A tryptophan on a strand near the target's C-terminus is the most distinctive residue of this site, with glutamates and isoleucines following it and a helix close by. The target is a PepSY domain-containing protein from an unclassified Salinisphaera, and the binder is an antibody Fv. All structures and effects on binding described here are computer predictions, not measurements.

Target: MFGAPARLFGACALAMLPAITIAAPNVPISECLDAAAAVKPGEFAKVEYLDPSAEGVPAFVIEVRDNAGGSWELSCDARSGAIYEIESEVPGPDDPRFAGTAELTTADAEARALALVPGRILEVEYEVDANGDPVFELDIEDSDGVERKIEVHAVTGEILETSVEHWEIGIEASERR

Starting Fv: VH: QVQLVQSGAELKKPGSSVKVSCKASGYTFTKSAINWVKQAPGQGLEWIGRIVPGNGGTHYNQDFKDKATLTVDKSTNTAYMELSSLRSEDTAVYYCAREGLLGLDDWGQGTLVTVSS VL: DIQMTQSPSTLSASVGDRVTITCKASENIFDVLSWYQQKPGKAPKLLIYGASSLQTGVPSRFSGSGSGTDFTLTISSLQPDDFATYYCGQHIKRRATFGQGTKVEVK

The predicted pose of the binder on its target:
């Protein structure tokens, strides 16, 4: 056996390791907070834990209020501690950065999100992505009590992202329902 | 410097109500939730609930949902907890605490509520 | 509701002792775990947040470890100021719960 058939050298010896599927532990929340502060200085308002995130990995999403009063969401890969996404949040759909190009109303976005995930709308947030595109983010509690996040493009109505929220701490910039 | 100053001790009769105040200073009142915690004599800490000052939203411990009512007055940076239908087991020190992101990082000095006939 | 169970309930120790207090959550709370210190007649004080991070001004003899459901507070060399009651607490999903407390008292 240890003279090993030739086919074992390239692949099978790959340590087809046991079925223990222990996911790598998450980094401490403080590691992601430190990384977020290095990218966007300010006050932390909220942390949410998504598993899966839209990227398919577990993520801490950290809201930072900068010194100028701007609100930012920073996504931290919960396994590596790396910041992989930054988005700005605007106060409402009438903000010029959102309203200037948005074609959908909040009600339009709600209807599209509820068609995908039937349930109760908990919160609607208004974001401007890195390309300057307006995006609705909707939190929906589904019939099983699972909180799902749905992003809807405010021009096209396309469902851009979905994720599952397990918990959050802190307070929202916007009102929860 | 964050500071939470609570109203003074109360001596109440069974069946009455009490409203405890918690005046906040040293931070932006709407940026942090205020939590309320009960500690009966010789006992541990028992979470009552929390209130988000910006919108008045509340979350309650199930055991207190019919006992406590949490409110805020944003114009005075003051949080309130009202306890109704007081009974002897409501005798306790009640704390307000500012919710930091990762824990309750600033606490009021406590308010003793005594319920006796 | 997430139940928090501390052990031991009471601990007798001498100055200089290494003190260990454990806290077990009834379900996964990740690292959203805080430790509080309370002295008689005083409000609780946050010592450790995020399971392992020291609050500003807390002496380095305090440390926290753990994640998921099992957590530990350690005082490496007990000082006279450390005789107090200690609580763990969690607040995921915006609903807090506390352990029943561990009283650390003079042997």
């Amino acid at each position: 056996m240890f003279g090993a058939p030739a086919r074992l050298f390239g692949a099978c010896a790959l340590a087809m390791l046991p079925a223990i599927t222990i996911a790598a532990p998450n980094v401490p929340i403080s590691e992601c907070l430190d990384a977020a502060a290095a990218v966007k200085p300010g006050e932390f308002a909220k942390v949410e834990y998504l598993d899966p995130s839209a990227e398919g990995v577990p993520a801490f999403v950290i809201e930072v209020r900068d010194n100028a009063g701007g609100s930012w969401e920073l996504s931290c890969d919960a396994r590596s501690g790396a910041i992989y996404e930054i988005e700005s949040e605007v106060p409402g759909p009438d903000d010029p950065r959102f309203a200037g190009t948005a074609e959908l109303t909040t009600a339009d976005a709600e209807a599209r999100a509820l068609a995908l995930v039937p349930g109760r709308i908990l919160e609607v947030e208004y974001e401007v992505d890195a390309n300057g595109d307006p995006v609705f983010e909707l939190d929906i509690e589904d019939s099983d009590g699972v909180e799902r996040k749905i992003e809807v493009h405010a021009v096209t109505g396309e469902i851009l992202e979905t994720s599952v929220e397990h918990w959050e701490i802190g307070i929202e910039a916007s009102e929860r329902r | 410097q964050v500071q939470l100053v609570q109203s003074g001790a109360e001596l109440k009769k069974p069946g009455s109500s009490v409203k405890v105040s918690c005046k906040a200073s040293g931070y932006t009142f709407t940026k942090s939730a205020i939590n309320w915690v009960k500690q009966a004599p010789g006992q541990g800490l028992e979470w009552i609930g929390r209130i988000v000052p910006g919108n008045g939203g509340t979350h309650y411990n199930q055991d207190f949902k019919d006992k406590a009512t949490l409110t805020v007055d944003k114009s005075t940076n003051t949080a309130y907890m009202e306890l109704s239908s007081l009974r002897s087991e409501d005798t306790a020190v009640y704390y307000c605490a500012r919710e930091g992101l990762l824990g309750l990082d600033d606490w009021g000095q406590g308010t003793l509520v005594t319920v006796s006939s | 509701d997430i139940q928090m169970t501390q052990s031991p309930s009471t601990l007798s120790a001498s100055v200089g002792d290494r003190v260990t207090i454990t806290c077990k959550a009834s379900e996964n709370i990740f690292d959203v775990l805080s430790w509080y210190q309370q002295k008689p007649g005083k409000a609780p004080k946050l010592l450790i947040y995020g399971a392992s991070s020291l609050q500003t001004g807390v002496p380095s003899r305090f440390s926290g470890s753990g994640s998921g459901t099992d957590f530990t507070l350690t005082i490496s060399s007990l000082q006279p100021d450390d005789f107090a009651t200690y609580y763990c607490g969690q607040h995921i999903k915006r609903r807090a719960t506390f352990g029943q407390g561990t009283k650390v008292e003079v042997k």

Numbering runs sequentially along each chain rather than following an antibody scheme. Binder residues are marked heavy or light, and all others belong to the target. Each variant is compared with the reference, meaning the best design so far.

The first variant has tyrosine in place of heavy Leu101, in CDR-H3, and methionine in place of light Phe30, in CDR-L1. The leucine nestles among the target's Leu33, Phe44, Lys46, Val47 and Ile169, while the phenylalanine lies against Tyr49 and Trp167. It seems that the pair is highly unfavorable to predicted binding. The complex cannot be modelled reliably, so there are no new contacts to read. Tyrosine may be too large for the leucine's pocket, or methionine a poor stand-in for a flat ring, but the two effects cannot be separated.

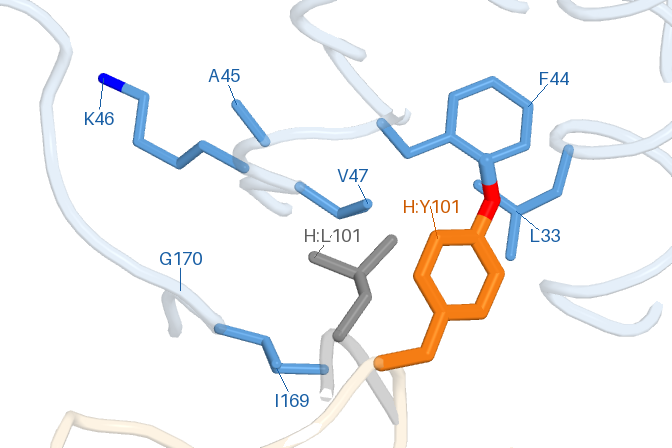
Tyrosine (orange) in place of heavy Leu101 (gray), with target residues including Leu33, Phe44, Val47 and Ile169 in blue. Each close-up shows one of several predicted models, with close polar atoms joined by dashes; the text counts only contacts that most of the models share.

Next comes tyrosine in place of light Phe30, the ring beside Tyr49 and Trp167. After this substitution, the binder is predicted to hold the target about as tightly as the reference does, and the reference stays. Tyrosine keeps both aromatic neighbors and also touches and hydrogen bonds to His166. That bond may only repay the cost of taking the hydroxyl out of water.

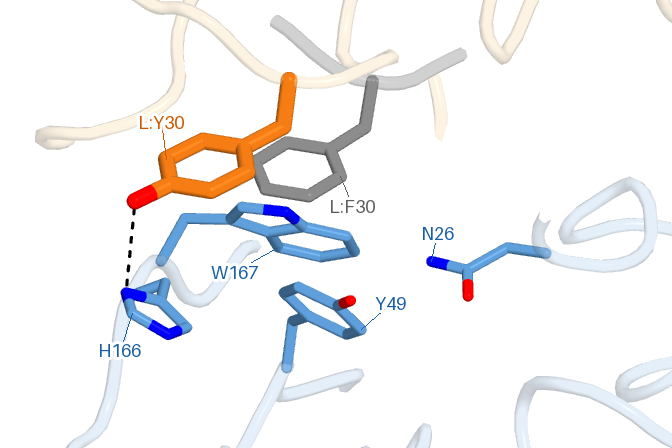
Tyrosine in place of light Phe30, with the target's Tyr49, His166 and Trp167.

Another variant puts leucine in place of light Asp31, a CDR-L1 residue that touches the target's Ile29 and hydrogen bonds to its backbone. Should this be adopted, the target is expected to be held far more weakly, so aspartate stays. No trustworthy arrangement of the complex emerges. Leucine is similar in shape, but its side chain cannot hydrogen bond, which probably leaves the target's backbone without a partner.

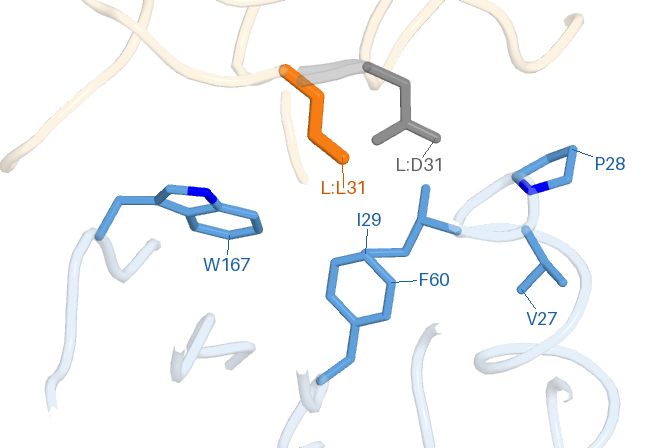
Leucine in place of light Asp31, with the target's Pro28, Ile29, Phe60 and Trp167.

In CDR-L2, a variant has glycine in place of light Ser53, which hydrogen bonds to the target's Ser30. This appears inconsequential for predicted binding and is not kept. Glycine only grazes Ser30, though light Tyr49 now rests against it. Heavy Leu102 also reaches Trp167, while heavy Leu101 loses Ile169. Either the serine's bond is worth little or these adjustments make up for it.

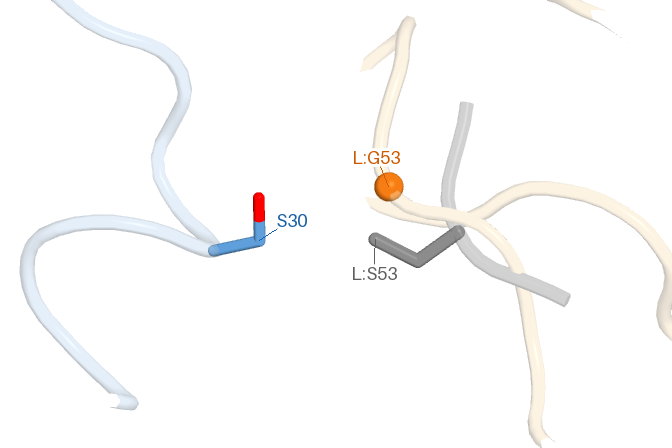
Glycine in place of light Ser53, with the target's Ser30.

Now take tryptophan in place of heavy Arg50, the CDR-H2 residue that hydrogen bonds to the backbone of the target's Gly170. After the substitution, the modelled binder holds on more loosely than the reference does. The indole meets Ser174, but the backbone bond is gone. Heavy Leu101 and light His91 also lose Ile169, and light Arg94 no longer lies against Glu168. The ring seems both to forfeit a polar anchor and to disturb the fit along the neighboring strand.

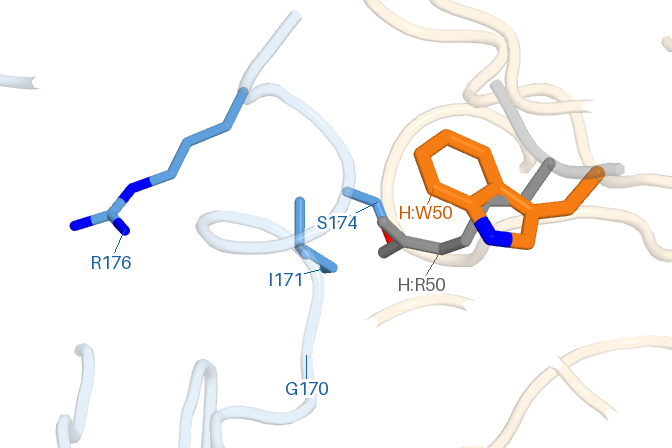
Tryptophan in place of heavy Arg50, with the target's Gly170, Ile171 and Ser174.

Back at light Ser53, the hydrogen-bond partner of Ser30, a variant tries phenylalanine in its place. Should it be adopted, the target is predicted to be held more weakly, so the reference is unchanged. The ring contacts Pro28 and Ser30 but makes no hydrogen bond. Since glycine gives up that bond without a net penalty, bulk at the start of the target's helix is the likelier problem.

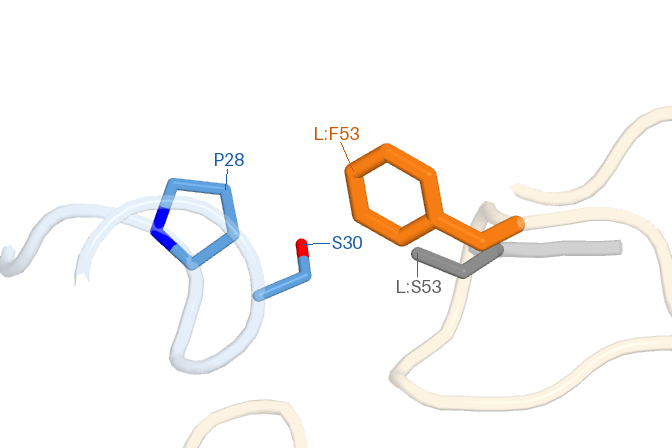
Phenylalanine in place of light Ser53, with the target's Pro28 and Ser30.

In CDR-L3, the next substitution is glycine in place of light Arg94. The arginine lies along the target's Glu168 and forms a salt bridge with it, while also sitting near the positive Arg176. It seems that glycine is favorable to predicted binding, and this variant becomes the reference. Glycine hardly reaches Glu168, and light Ser53 loses its bond to Ser30, so added contacts do not explain the gain. Relief of repulsion from Arg176 may outweigh the salt bridge, or glycine may let the loop settle more comfortably.

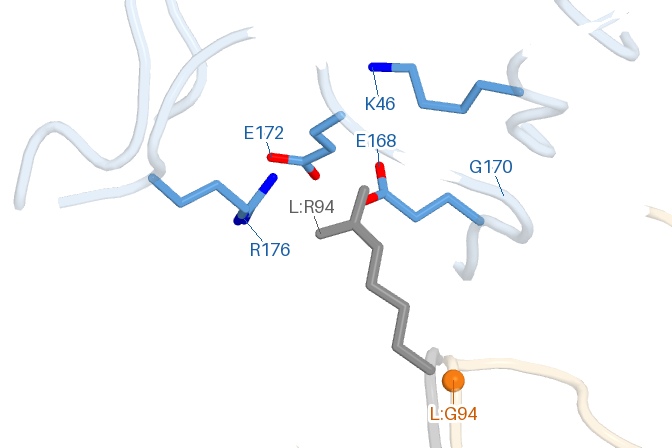
Glycine in place of light Arg94, with the target's Glu168, Glu172 and Arg176.

Next door comes asparagine in place of light Lys93, which rests on Trp167 and shares a backbone-to-backbone hydrogen bond with Glu168. After this substitution, the binder is computed to hold the target more tightly than the reference does, so asparagine is carried forward with light Gly94. Both interactions survive, and the side chain adds its own hydrogen bond to the backbone of Glu168. A short amide is well suited to pairing with a strand edge, which probably accounts for the gain.

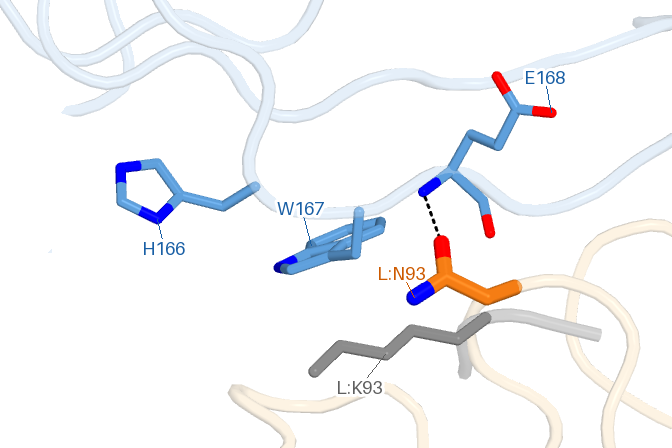
Asparagine in place of light Lys93, with the target's His166, Trp167 and Glu168.

In CDR-H3, a variant has threonine in place of heavy Leu102, which in this reference leans on Ile29 of the target's helix. Should threonine be adopted, the predicted hold will be weaker, so leucine stays. Threonine merely brushes Leu33. Heavy Leu101 loses Leu33, light Asp31 loses its bond to the Ile29 backbone, and heavy Lys31 trades its salt bridge with Glu43 for contact with the like-charged Arg65. Light Phe30 gains His166, but the shorter, more polar residue apparently supports the helix less well.

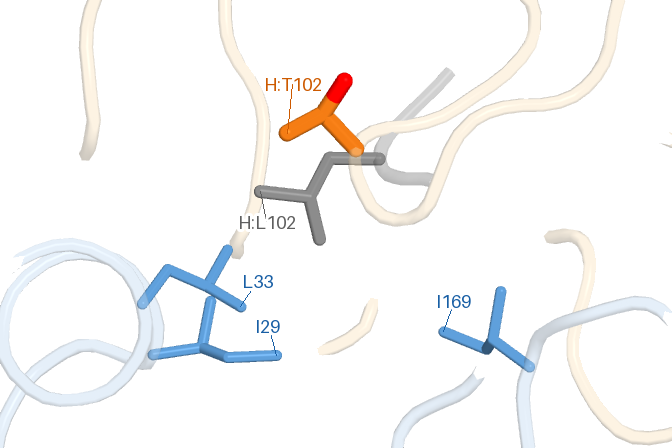
Threonine in place of heavy Leu102, with the target's Ile29, Leu33 and Ile169.

Then comes asparagine in place of heavy Leu101, which sits among Leu33, Phe44, Lys46, Val47 and Ile169. This proves strongly unfavorable to modelled binding and is dropped. The binder shifts on the target, leaving asparagine only a glancing contact with Phe44. Heavy Leu102 moves onto Val47, heavy Arg98 takes over the Glu43 salt bridge, and heavy Lys31 ends up against Arg65. Asparagine is close to leucine in size, so the likely trouble is a polar amide in a largely hydrophobic pocket.

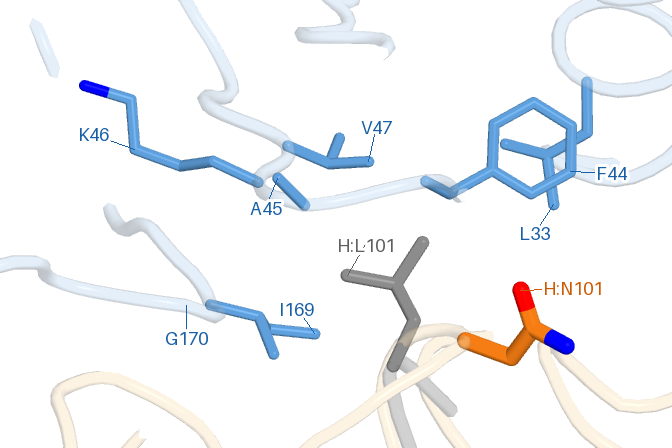
Asparagine in place of heavy Leu101, with the target's Leu33, Phe44, Val47 and Ile169.

Another variant combines arginine in place of heavy Lys31, in CDR-H1, with glutamate in place of light Asp31. The lysine forms the salt bridge with Glu43, and the aspartate touches Ile29 and bonds to its backbone. After both substitutions, the binder is predicted to hold on more tightly than the reference does, and both are carried forward. Arginine keeps the salt bridge, although it lies near the positive Arg65. Glutamate keeps the backbone bond and now rests on Pro28 instead of Ile29. Each preserves its charge while reaching farther, which may improve the geometry, but neither can be credited alone.

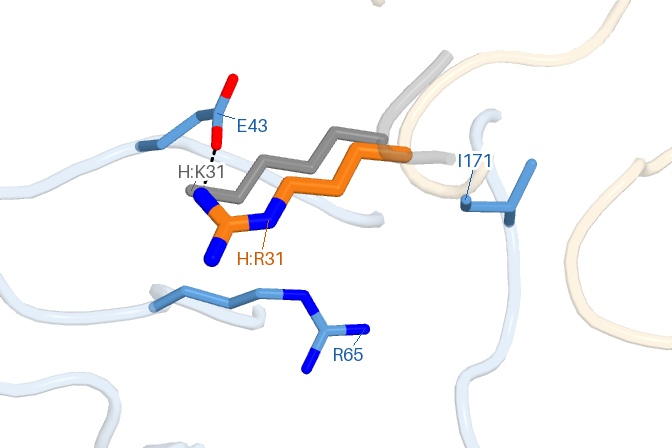
Arginine in place of heavy Lys31, with the target's Glu43, Arg65 and Ile171.

A further variant puts lysine in place of heavy Leu101, still in its pocket between Leu33, Phe44, Lys46, Val47 and Ile169. Should this be adopted, the target is expected to be held far more weakly, so the reference stands. The binder shifts, and lysine retains only Leu33 and Phe44. Heavy Thr28 bonds to Glu43 and heavy Leu102 meets Ile29 and Trp167, but light Glu31 loses both Pro28 and its backbone bond, and light Phe30 loses a contact with Phe60. As with asparagine, the pocket seems to reject a polar group, here a charge that Lys46 may also repel.

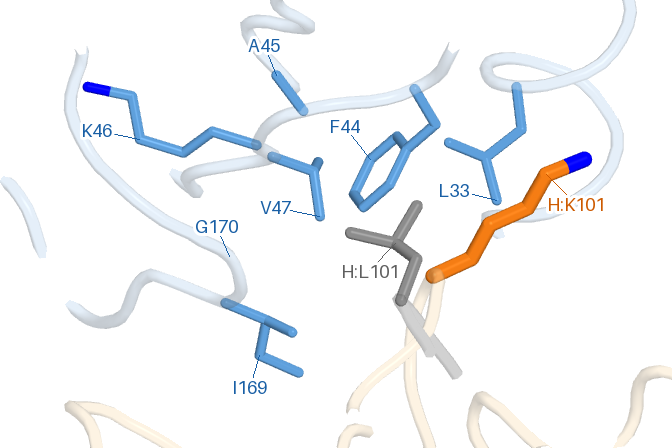
Lysine in place of heavy Leu101, with the target's Leu33, Phe44, Lys46 and Val47.

Returning to the partner of the Gly170 backbone, a variant has threonine in place of heavy Arg50. It seems that this is unfavorable to predicted binding, and arginine is retained. Threonine loses the bond and only skims Ser174. Since both a large and a small replacement fare worse, arginine's ability to deliver a hydrogen-bond donor over that distance is probably what matters.

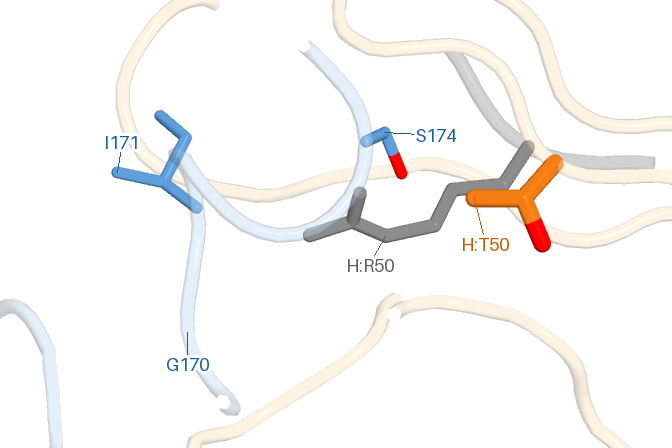
Threonine in place of heavy Arg50, with the target's Gly170, Ile171 and Ser174.

In CDR-H1, consider glutamate in place of heavy Ser32, which has only marginal contact with the target's Ile171. After this substitution, the modelled binder holds on far more loosely than the reference does, and serine stays. Glutamate is just as marginal against Ile171, so the local contacts do not explain the drop. Elsewhere, light Glu31 slips from Pro28 onto Ile29 and loses its backbone bond, light Phe30 exchanges Phe60 for His166, and heavy Leu102 gains Leu33. A larger, negative side chain may unsettle its own loop or sit poorly opposite this acidic target.

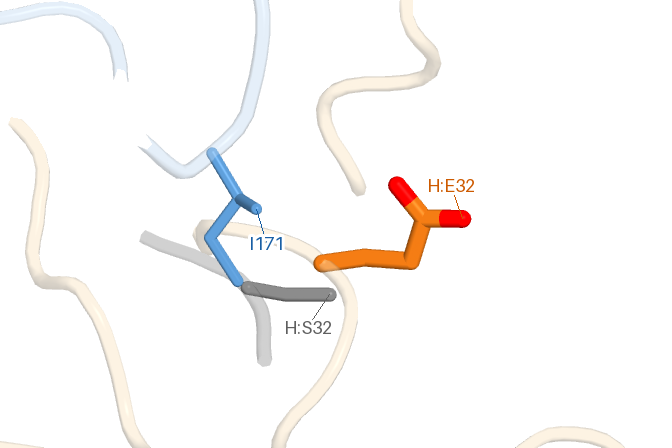
Glutamate in place of heavy Ser32, with the target's Ile171.

The best design overall therefore carries heavy Arg31 with light Glu31, Asn93 and Gly94. It is predicted to bind far better than the starting Fv, and its interface is modelled with confidence.

Final Fv: VH: QVQLVQSGAELKKPGSSVKVSCKASGYTFTRSAINWVKQAPGQGLEWIGRIVPGNGGTHYNQDFKDKATLTVDKSTNTAYMELSSLRSEDTAVYYCAREGLLGLDDWGQGTLVTVSS VL: DIQMTQSPSTLSASVGDRVTITCKASENIFEVLSWYQQKPGKAPKLLIYGASSLQTGVPSRFSGSGSGTDFTLTISSLQPDDFATYYCGQHINGRATFGQGTKVEVK

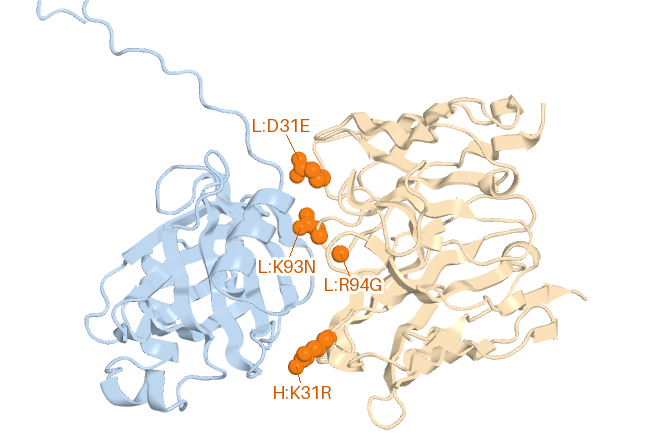
The final complex, with the target in pale blue, the binder in pale orange and the side chains that differ from the start as orange spheres.

The predictions favor a hydrophobic center, with leucine at heavy 101 filling the pocket of Leu33, Phe44, Lys46, Val47 and Ile169. Leucine is also preferred to threonine at heavy 102, although it makes no close contact in the final model. An aromatic ring at light 30, either phenylalanine or tyrosine, suits the target's Tyr49 and Trp167.

Around that center, they favor side chains that hydrogen bond to the target's backbone: arginine at heavy 50 for Gly170, an acid at light 31 for Ile29, and asparagine at light 93 for Glu168. A positive residue at heavy 31 pairs with Glu43, while glycine does better than arginine at light 94, near Arg176. The things to avoid are polar or charged residues at heavy 101, replacements that give up those backbone bonds, a bulky ring at light 53 and glutamate at heavy 32.